Reading a nanobody interface, one mutation at a time

The starting design is a 118-residue nanobody that rests all three of its CDR loops against a bacterial YchJ-like middle NTF2-like domain-containing protein.

Target sequence: MTESTQKINCPCNPKKLFSDCCEPYLTGKQKPSTPEALMRSRYTAYTLANIDYIQKTMRKKAAENYDPIGAAKWASSVKWLGLTVVEAPAPKNNSGTVTFFAQFFENNTRQEIVEKSLFEKIDGTWFYVGTCPGEKR

Starting nanobody: QVQLQESGGGLVQAGGSLRLSCTTSGFTSSNVWYSWFRQAPGEEREFVGRIYSTTDTTRYADSVKGRFTISRDNAKNTFYLQMNSLKTEDTAVYYCAAFEAFSGSTHWGQGTQVTVSS

This is the structural model for those sequences.
Amino acid sequence: MTESTQKINCPCNPKKLFSDCCEPYLTGKQKPSTPEALMRSRYTAYTLANIDYIQKTMRKKAAENYDPIGAAKWASSVKWLGLTVVEAPAPKNNSGTVTFFAQFFENNTRQEIVEKSLFEKIDGTWFYVGTCPGEKR
Amino acid sequence: QVQLQESGGGLVQAGGSLRLSCTTSGFTSSNVWYSWFRQAPGEEREFVGRIYSTTDTTRYADSVKGRFTISRDNAKNTFYLQMNSLKTEDTAVYYCAAFEAFSGSTHWGQGTQVTVSS
């Protein structure tokens, strides 16, 4: 999916233009240099139902049970309301975490995702690899 | 690793009730949405309902709304489908599923048969 040349705010951060935020990652022009940048780009990809990007950015346990048909149906069926990054500490060696919540509207009901995501840098590239157990809203 | 196992299926008369259970193991994340699906012979798998683990709200397919209720018991790592006022068209294999929303991963149970006789 390609965005037009129109100025639009990035889905992951309404204070930044899409072209200055996630678009370079989604188009492959740049790679995210931090777990937070990767996490934000994956959120943006979901808002656009760009499942190819989601698959390309995951490895290990996160990729083992991936359901691209289910993910695409779900991402297309909801109205995304926004993302809040709660914590994104500096990565340690080749590992990082990001804690966030995302809100969306499904069948006239507001819902949210609350996750502490795990990321690993493999051969110089960050990937989503899973979630931390026990995180709650 | 996450595993899901359904139980509680069986034969029931139309108008009756049945409660399905889905026991999960190896899974502790709060990012999991618990769902029920069903599949009748020759048909595609159909969404039945979902409980959102972060809000504890529920969503149902129109065909079961008002008759089916999803609940969960975190202490037992189990969620349920209470089916009331059953109709013959509710006959299907019922699957529980756990969806990891951000990763896009889905974990499926093996299915349990529900047969509603007239």

Residues are numbered sequentially along each chain, not by an antibody scheme. The binder's CDR1 and CDR2 lie mainly along the target's strands. CDR3 sets Phe102 between helix and strand residues, then pairs its backbone with a target loop at Asn65 and Asp67. Every structure and effect on binding here is a computed estimate, not a measurement.

Problem: T55V replaces a CDR2 threonine that hydrogen-bonds to target Gln111. Does this mutant bind more poorly than the starting design?

Solution: Yes, it is predicted to. No reliable pose emerges, but valine has nearly threonine's shape, so the missing hydroxyl is the likely cause.

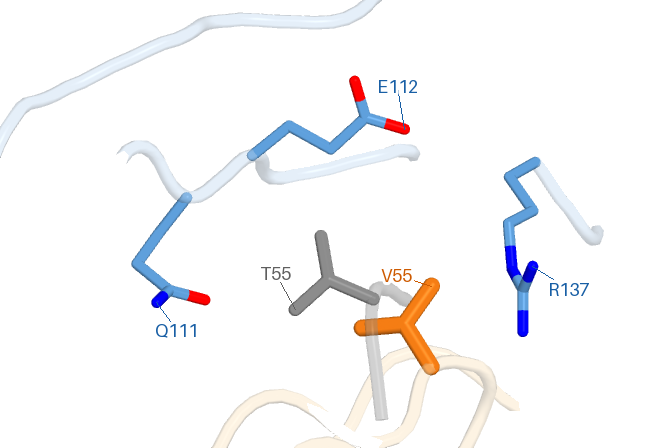
T55V overlaid on the earlier pose near target Gln111 and Glu112, with the old side chain gray, the new one orange and target residues blue. The close-ups each come from a single predicted structure, whose polar contacts are dashed; the text counts only contacts that most of the models share.

Problem: T55L puts leucine in place of the same partner of target Gln111. Does it reduce affinity?

Solution: Yes, computed affinity falls, and the pose is again uncertain. Neither hydrocarbon side chain can hydrogen-bond to an amide, which suggests this site prefers a polar group.

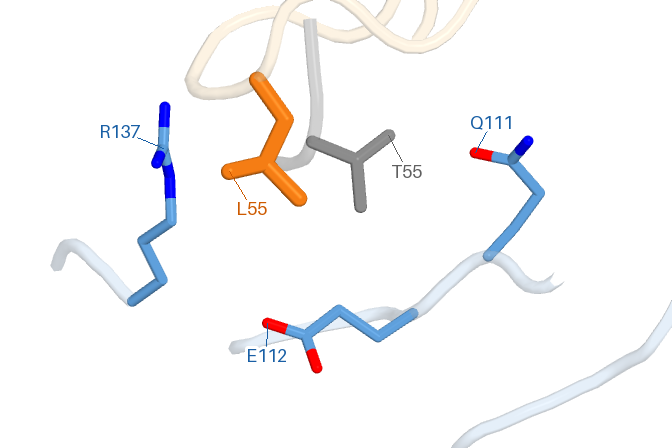
T55L overlaid on the earlier pose near target Gln111 and Glu112.

Problem: G104I adds a side chain in CDR3, where glycine's backbone bonds to target Tyr46 and Asp67. Is there cause for worry?

Solution: Yes, binding is predicted to worsen. The mutant cannot be placed with confidence. Branched isoleucine may crowd this close approach or resist a backbone shape that glycine allows.

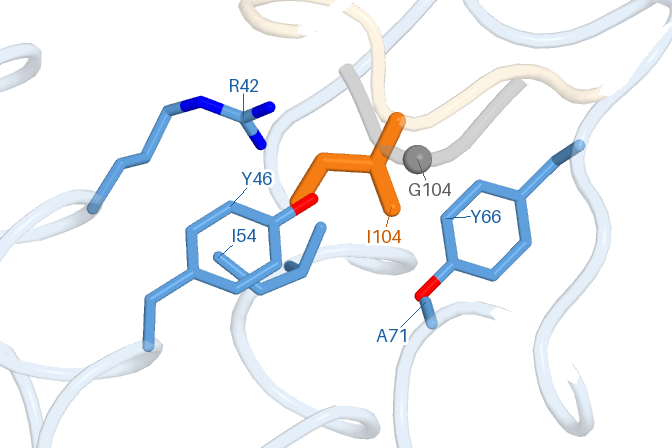
G104I overlaid on the earlier pose near target Arg42, Tyr46 and Tyr66.

Problem: S103Y enlarges a CDR3 serine that rests against target Tyr128 and bonds through its backbone to target Tyr46. Would binding be unaffected?

Solution: No, it is expected to drop. The new contacts are unresolved, but there may be too little room for a ring.

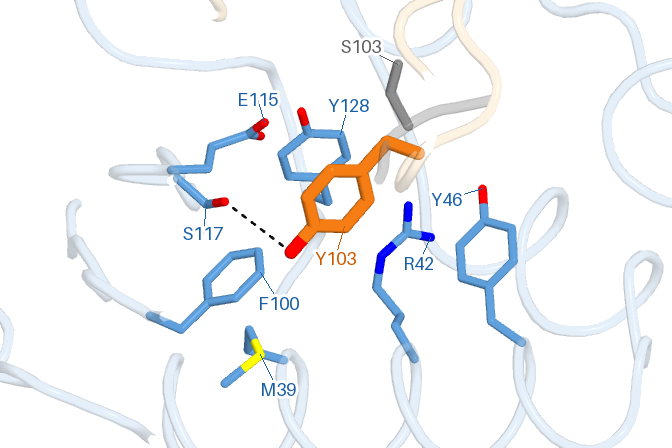
S103Y among target Arg42, Tyr46 and Tyr128.

Problem: W33M replaces the CDR1 tryptophan lying against target Trp74 and Phe104. What is the expected outcome?

Solution: Predicted binding is diminished, with no dependable pose. Flexible methionine probably fits these aromatic neighbours less well than a flat ring does.

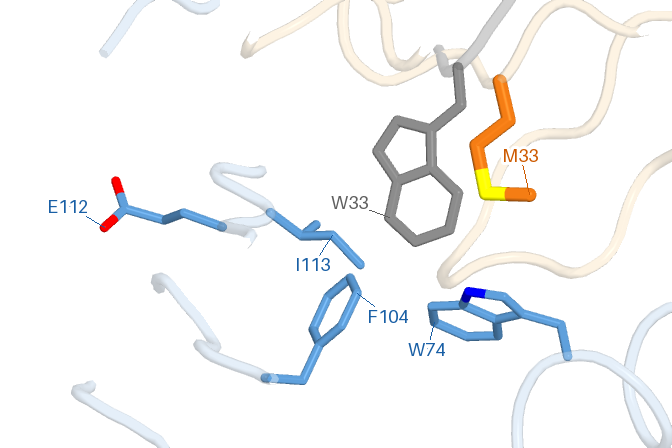
W33M beside target Trp74 and Phe104.

Problem: T54E changes a CDR2 threonine that hydrogen-bonds to the backbone of target Glu112. Does it favour binding or disfavour it?

Solution: It disfavours binding in the prediction, and the placement is unclear. Glutamate lacks the hydroxyl, and its charge may repel target Glu112.

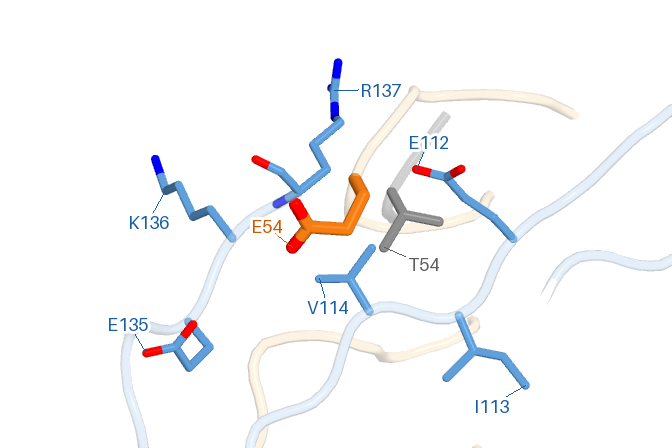
T54E overlaid on the earlier pose near target Glu112, Ile113 and Val114.

Problem: F102W enlarges the CDR3 ring seated among target Met39, Arg42, Tyr43, Tyr46 and Phe100. Does this mutant bind more poorly than the starting design?

Solution: No, it is predicted to bind far more strongly and becomes the best design so far. Tryptophan keeps those neighbours and the backbone bonds to target Arg42 and Tyr46, while also reaching target Ile113, Glu115 and Tyr128. Fuller filling of the pocket plausibly helps in this setting. Other loops shift too: binder Thr28 and Tyr52 gain bonds to the target backbone, while binder Trp33 leaves target Trp74.

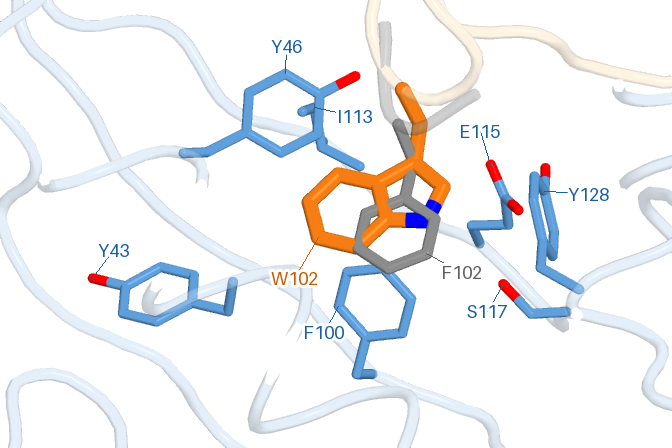
F102W among target Tyr43, Tyr46, Phe100, Ile113 and Tyr128.

Problem: W33Y, added to F102W, replaces a tryptophan that now leans on target Glu106 and Gln111. Does it reduce affinity?

Solution: No, modelled affinity increases, and W33Y+F102W is carried forward as the best design so far. Tyrosine both touches and hydrogen-bonds to target Trp74 and Glu106. It seems to suit this mixed surface by offering a ring and a hydroxyl, neither of which methionine has.

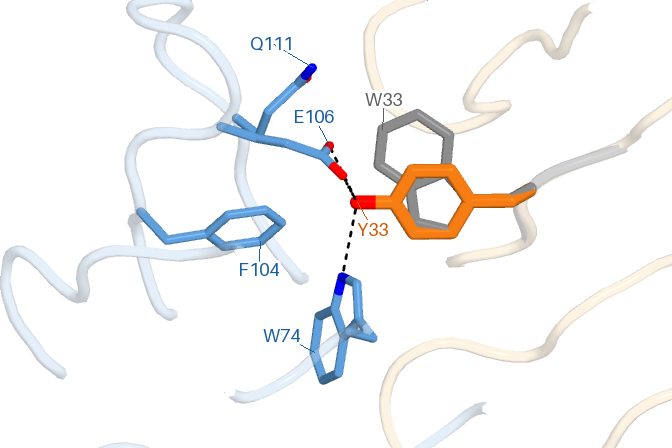
W33Y beside target Trp74, Phe104 and Glu106.

Problem: W102F keeps binder Tyr33 but restores phenylalanine where tryptophan spans the pocket from target Met39 to Tyr128. Should that worry us?

Solution: No, predicted binding is about the same, though the tryptophan is retained. Phenylalanine gives up target Met39, Glu115 and Tyr128 but holds the core of the pocket, and binder Thr28 and Ser29 gain bonds to target Thr131. The larger ring's advantage apparently depends on what occupies binder position 33.

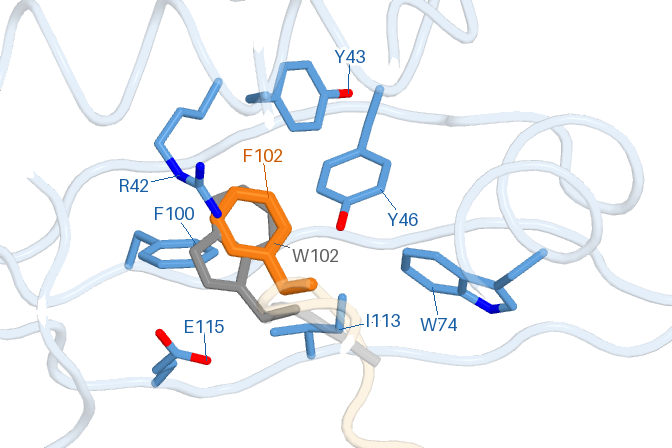
W102F among target Arg42, Tyr43, Tyr46 and Phe100.

Problem: S30N alters a CDR1 serine that only grazes target Val114. Would binding be unaffected?

Solution: Yes, essentially, according to the prediction, so serine stays. Asparagine merely brushes target Gly134 and Glu135, suggesting a peripheral position.

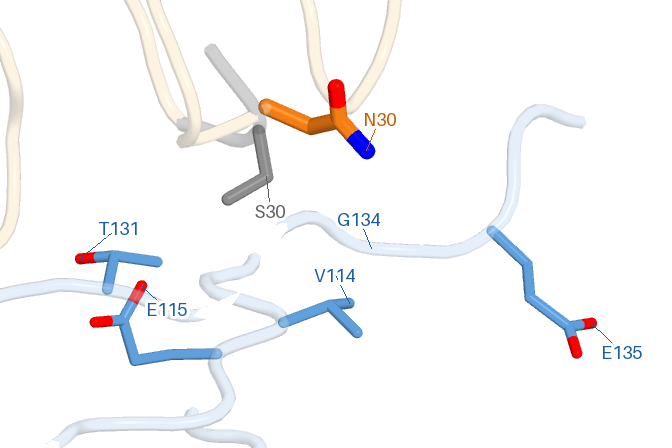
S30N near target Val114, Gly134 and Glu135.

Problem: N31K replaces a CDR1 asparagine that touches target Ile113 and hydrogen-bonds to target Glu115 and the Val114 backbone. What should we expect?

Solution: Weaker predicted binding. Lysine lies against target Phe104, Gln111 and Ile113 and bonds to Gln111, but both original bonds disappear, as does the salt bridge from binder Arg50 to target Glu106. Those losses probably outweigh the gains.

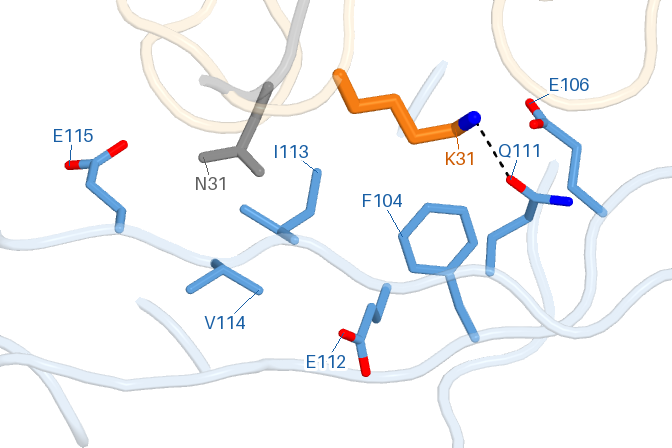
N31K near target Phe104, Gln111, Ile113 and Val114.

Problem: N31S shortens that same partner of target Ile113, Val114 and Glu115. Does it favour binding or disfavour it?

Solution: Neither, as modelled, and asparagine stays. Serine keeps the contact with target Ile113 and the bond to the Val114 backbone, so the lost bond to Glu115 looks dispensable.

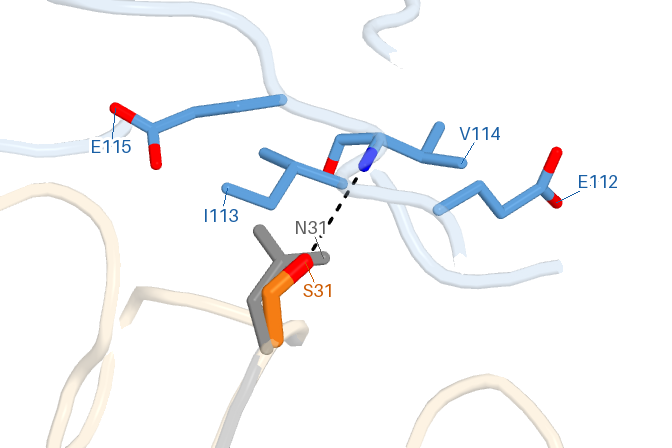
N31S beside target Ile113, Val114 and Glu115.

Problem: T106N changes a CDR3 threonine that pairs backbones with target Asn65 and both touches and hydrogen-bonds to target Asp67. Does this mutant bind more poorly than the best design so far?

Solution: No, computed binding is comparable, and the mutation is not kept. Asparagine reproduces each contact, so either small polar side chain seems adequate.

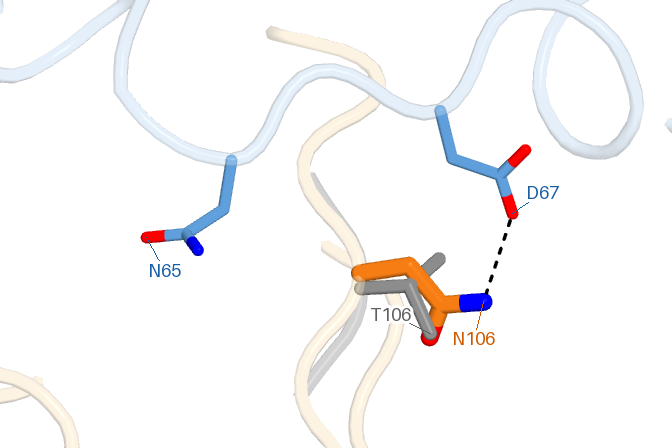
T106N beside target Asn65 and Asp67.

Problem: N31W puts tryptophan where asparagine bonds to the target strand at Val114 and Glu115. Does it reduce affinity?

Solution: Yes, predicted affinity falls sharply. There is no trustworthy pose, but the indole is probably too bulky for a site that accepts asparagine and serine.

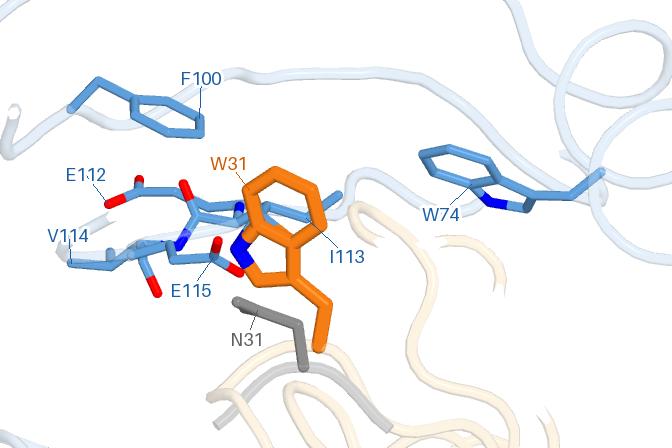
N31W near target Ile113, Val114 and Glu115.

Problem: N31I swaps the asparagine bonded to target Val114 and Glu115 for a nonpolar residue of similar size. Is that a concern?

Solution: Yes, binding is predicted to worsen. Isoleucine finds no lasting contact, and binder Tyr33 loses its bonds to target Trp74 and Glu106. Taken together, the mutants at this position point to the bond with the target's Val114 backbone as the useful feature.

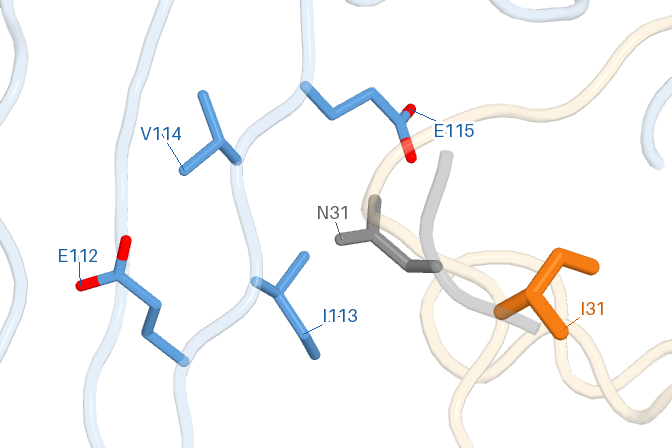
N31I near target Ile113, Val114 and Glu115.

Problem: F99M replaces the CDR3 ring covering Gly70, Ala71 and Trp74 on a target helix. Would binding be unaffected?

Solution: No, it is expected to drop. Methionine touches only target Trp74. The small glycine and alanine likely leave a flat patch that a ring covers better.

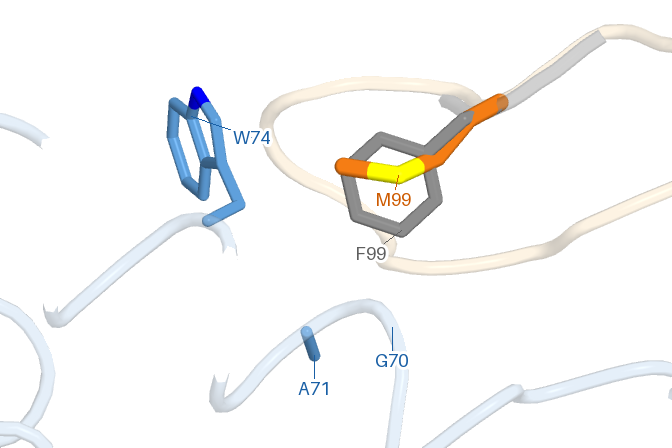
F99M beside target Gly70, Ala71 and Trp74.

Problem: F99S puts serine in place of the same ring on target Gly70, Ala71 and Trp74. What is the expected outcome?

Solution: Predicted binding is greatly diminished. Serine makes no consistent contact with the target. The decline from phenylalanine to methionine to serine suggests that nonpolar coverage of this helix matters.

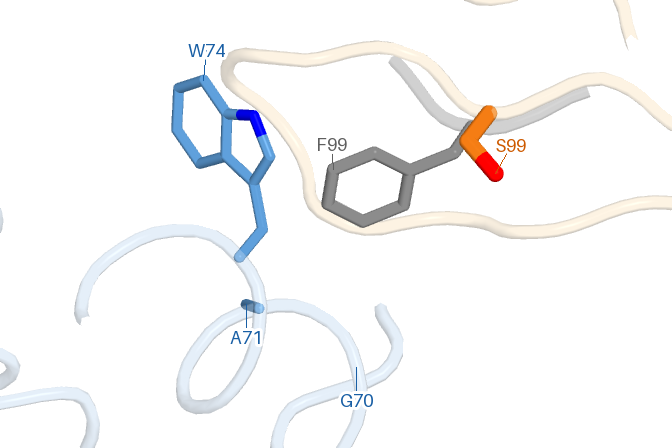
F99S near target Gly70, Ala71 and Trp74.

Problem: Y52R replaces a CDR2 tyrosine that lies against target Phe104 and Gln111 and bonds to the target's Glu112 backbone. Does it favour binding or disfavour it?

Solution: It is predicted to disfavour binding. Arginine keeps the backbone bond and adds one to target Gln111, but the ring's packing is gone, and binder Thr54 and Thr57 lose contacts too. An extra hydrogen bond apparently cannot make up for that fit.

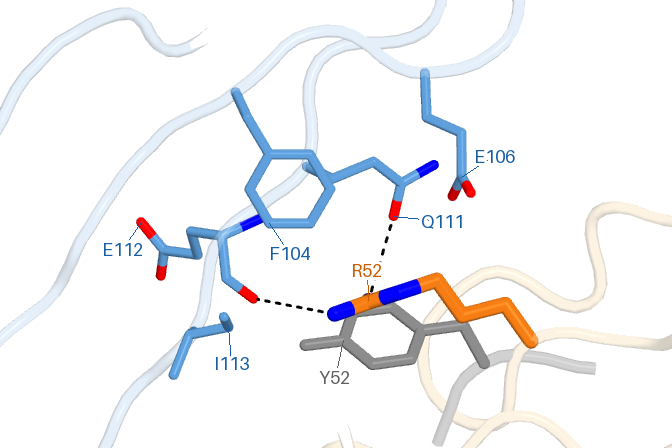
Y52R beside target Phe104, Gln111 and Glu112.

The best design overall is W33Y+F102W. It is predicted to bind far better than the start, with moderate confidence in the modelled interface.

Final nanobody: QVQLQESGGGLVQAGGSLRLSCTTSGFTSSNVYYSWFRQAPGEEREFVGRIYSTTDTTRYADSVKGRFTISRDNAKNTFYLQMNSLKTEDTAVYYCAAFEAWSGSTHWGQGTQVTVSS

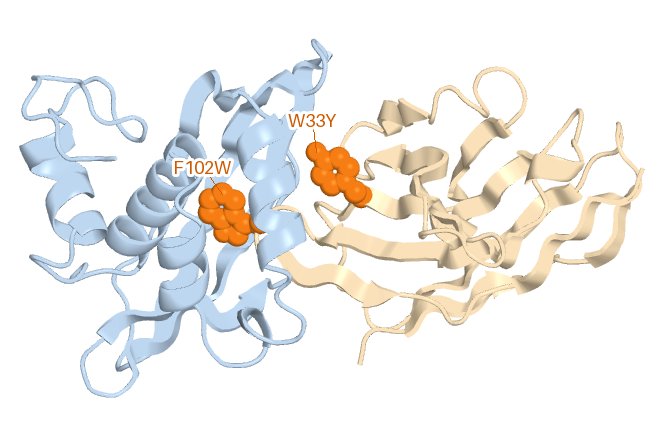
The final complex, with the target pale blue, the binder pale orange and the W33Y+F102W side chains as orange spheres.

Against this target, the predictions favour aromatic anchors surrounded by small polar residues. The binder's position 102 fills the pocket around target Tyr43, Tyr46 and Phe100 with tryptophan, although phenylalanine does about as well alongside binder Tyr33. That tyrosine bridges target Trp74 and Glu106, binder Phe99 covers the helix at target Gly70 and Ala71, and binder Tyr52 rests on target Phe104 and Gln111.

Elsewhere on the binder, the predictions favour asparagine or serine at 31 to meet the target's backbone, threonine at 54 and 55, serine at 103, glycine at 104, and threonine or asparagine at 106. Position 30 accepts serine or asparagine. They argue against long or nonpolar side chains at 31, glutamate at 54, nonpolar residues at 55, added bulk at 103 or 104, and giving up the rings at 33, 52 or 99.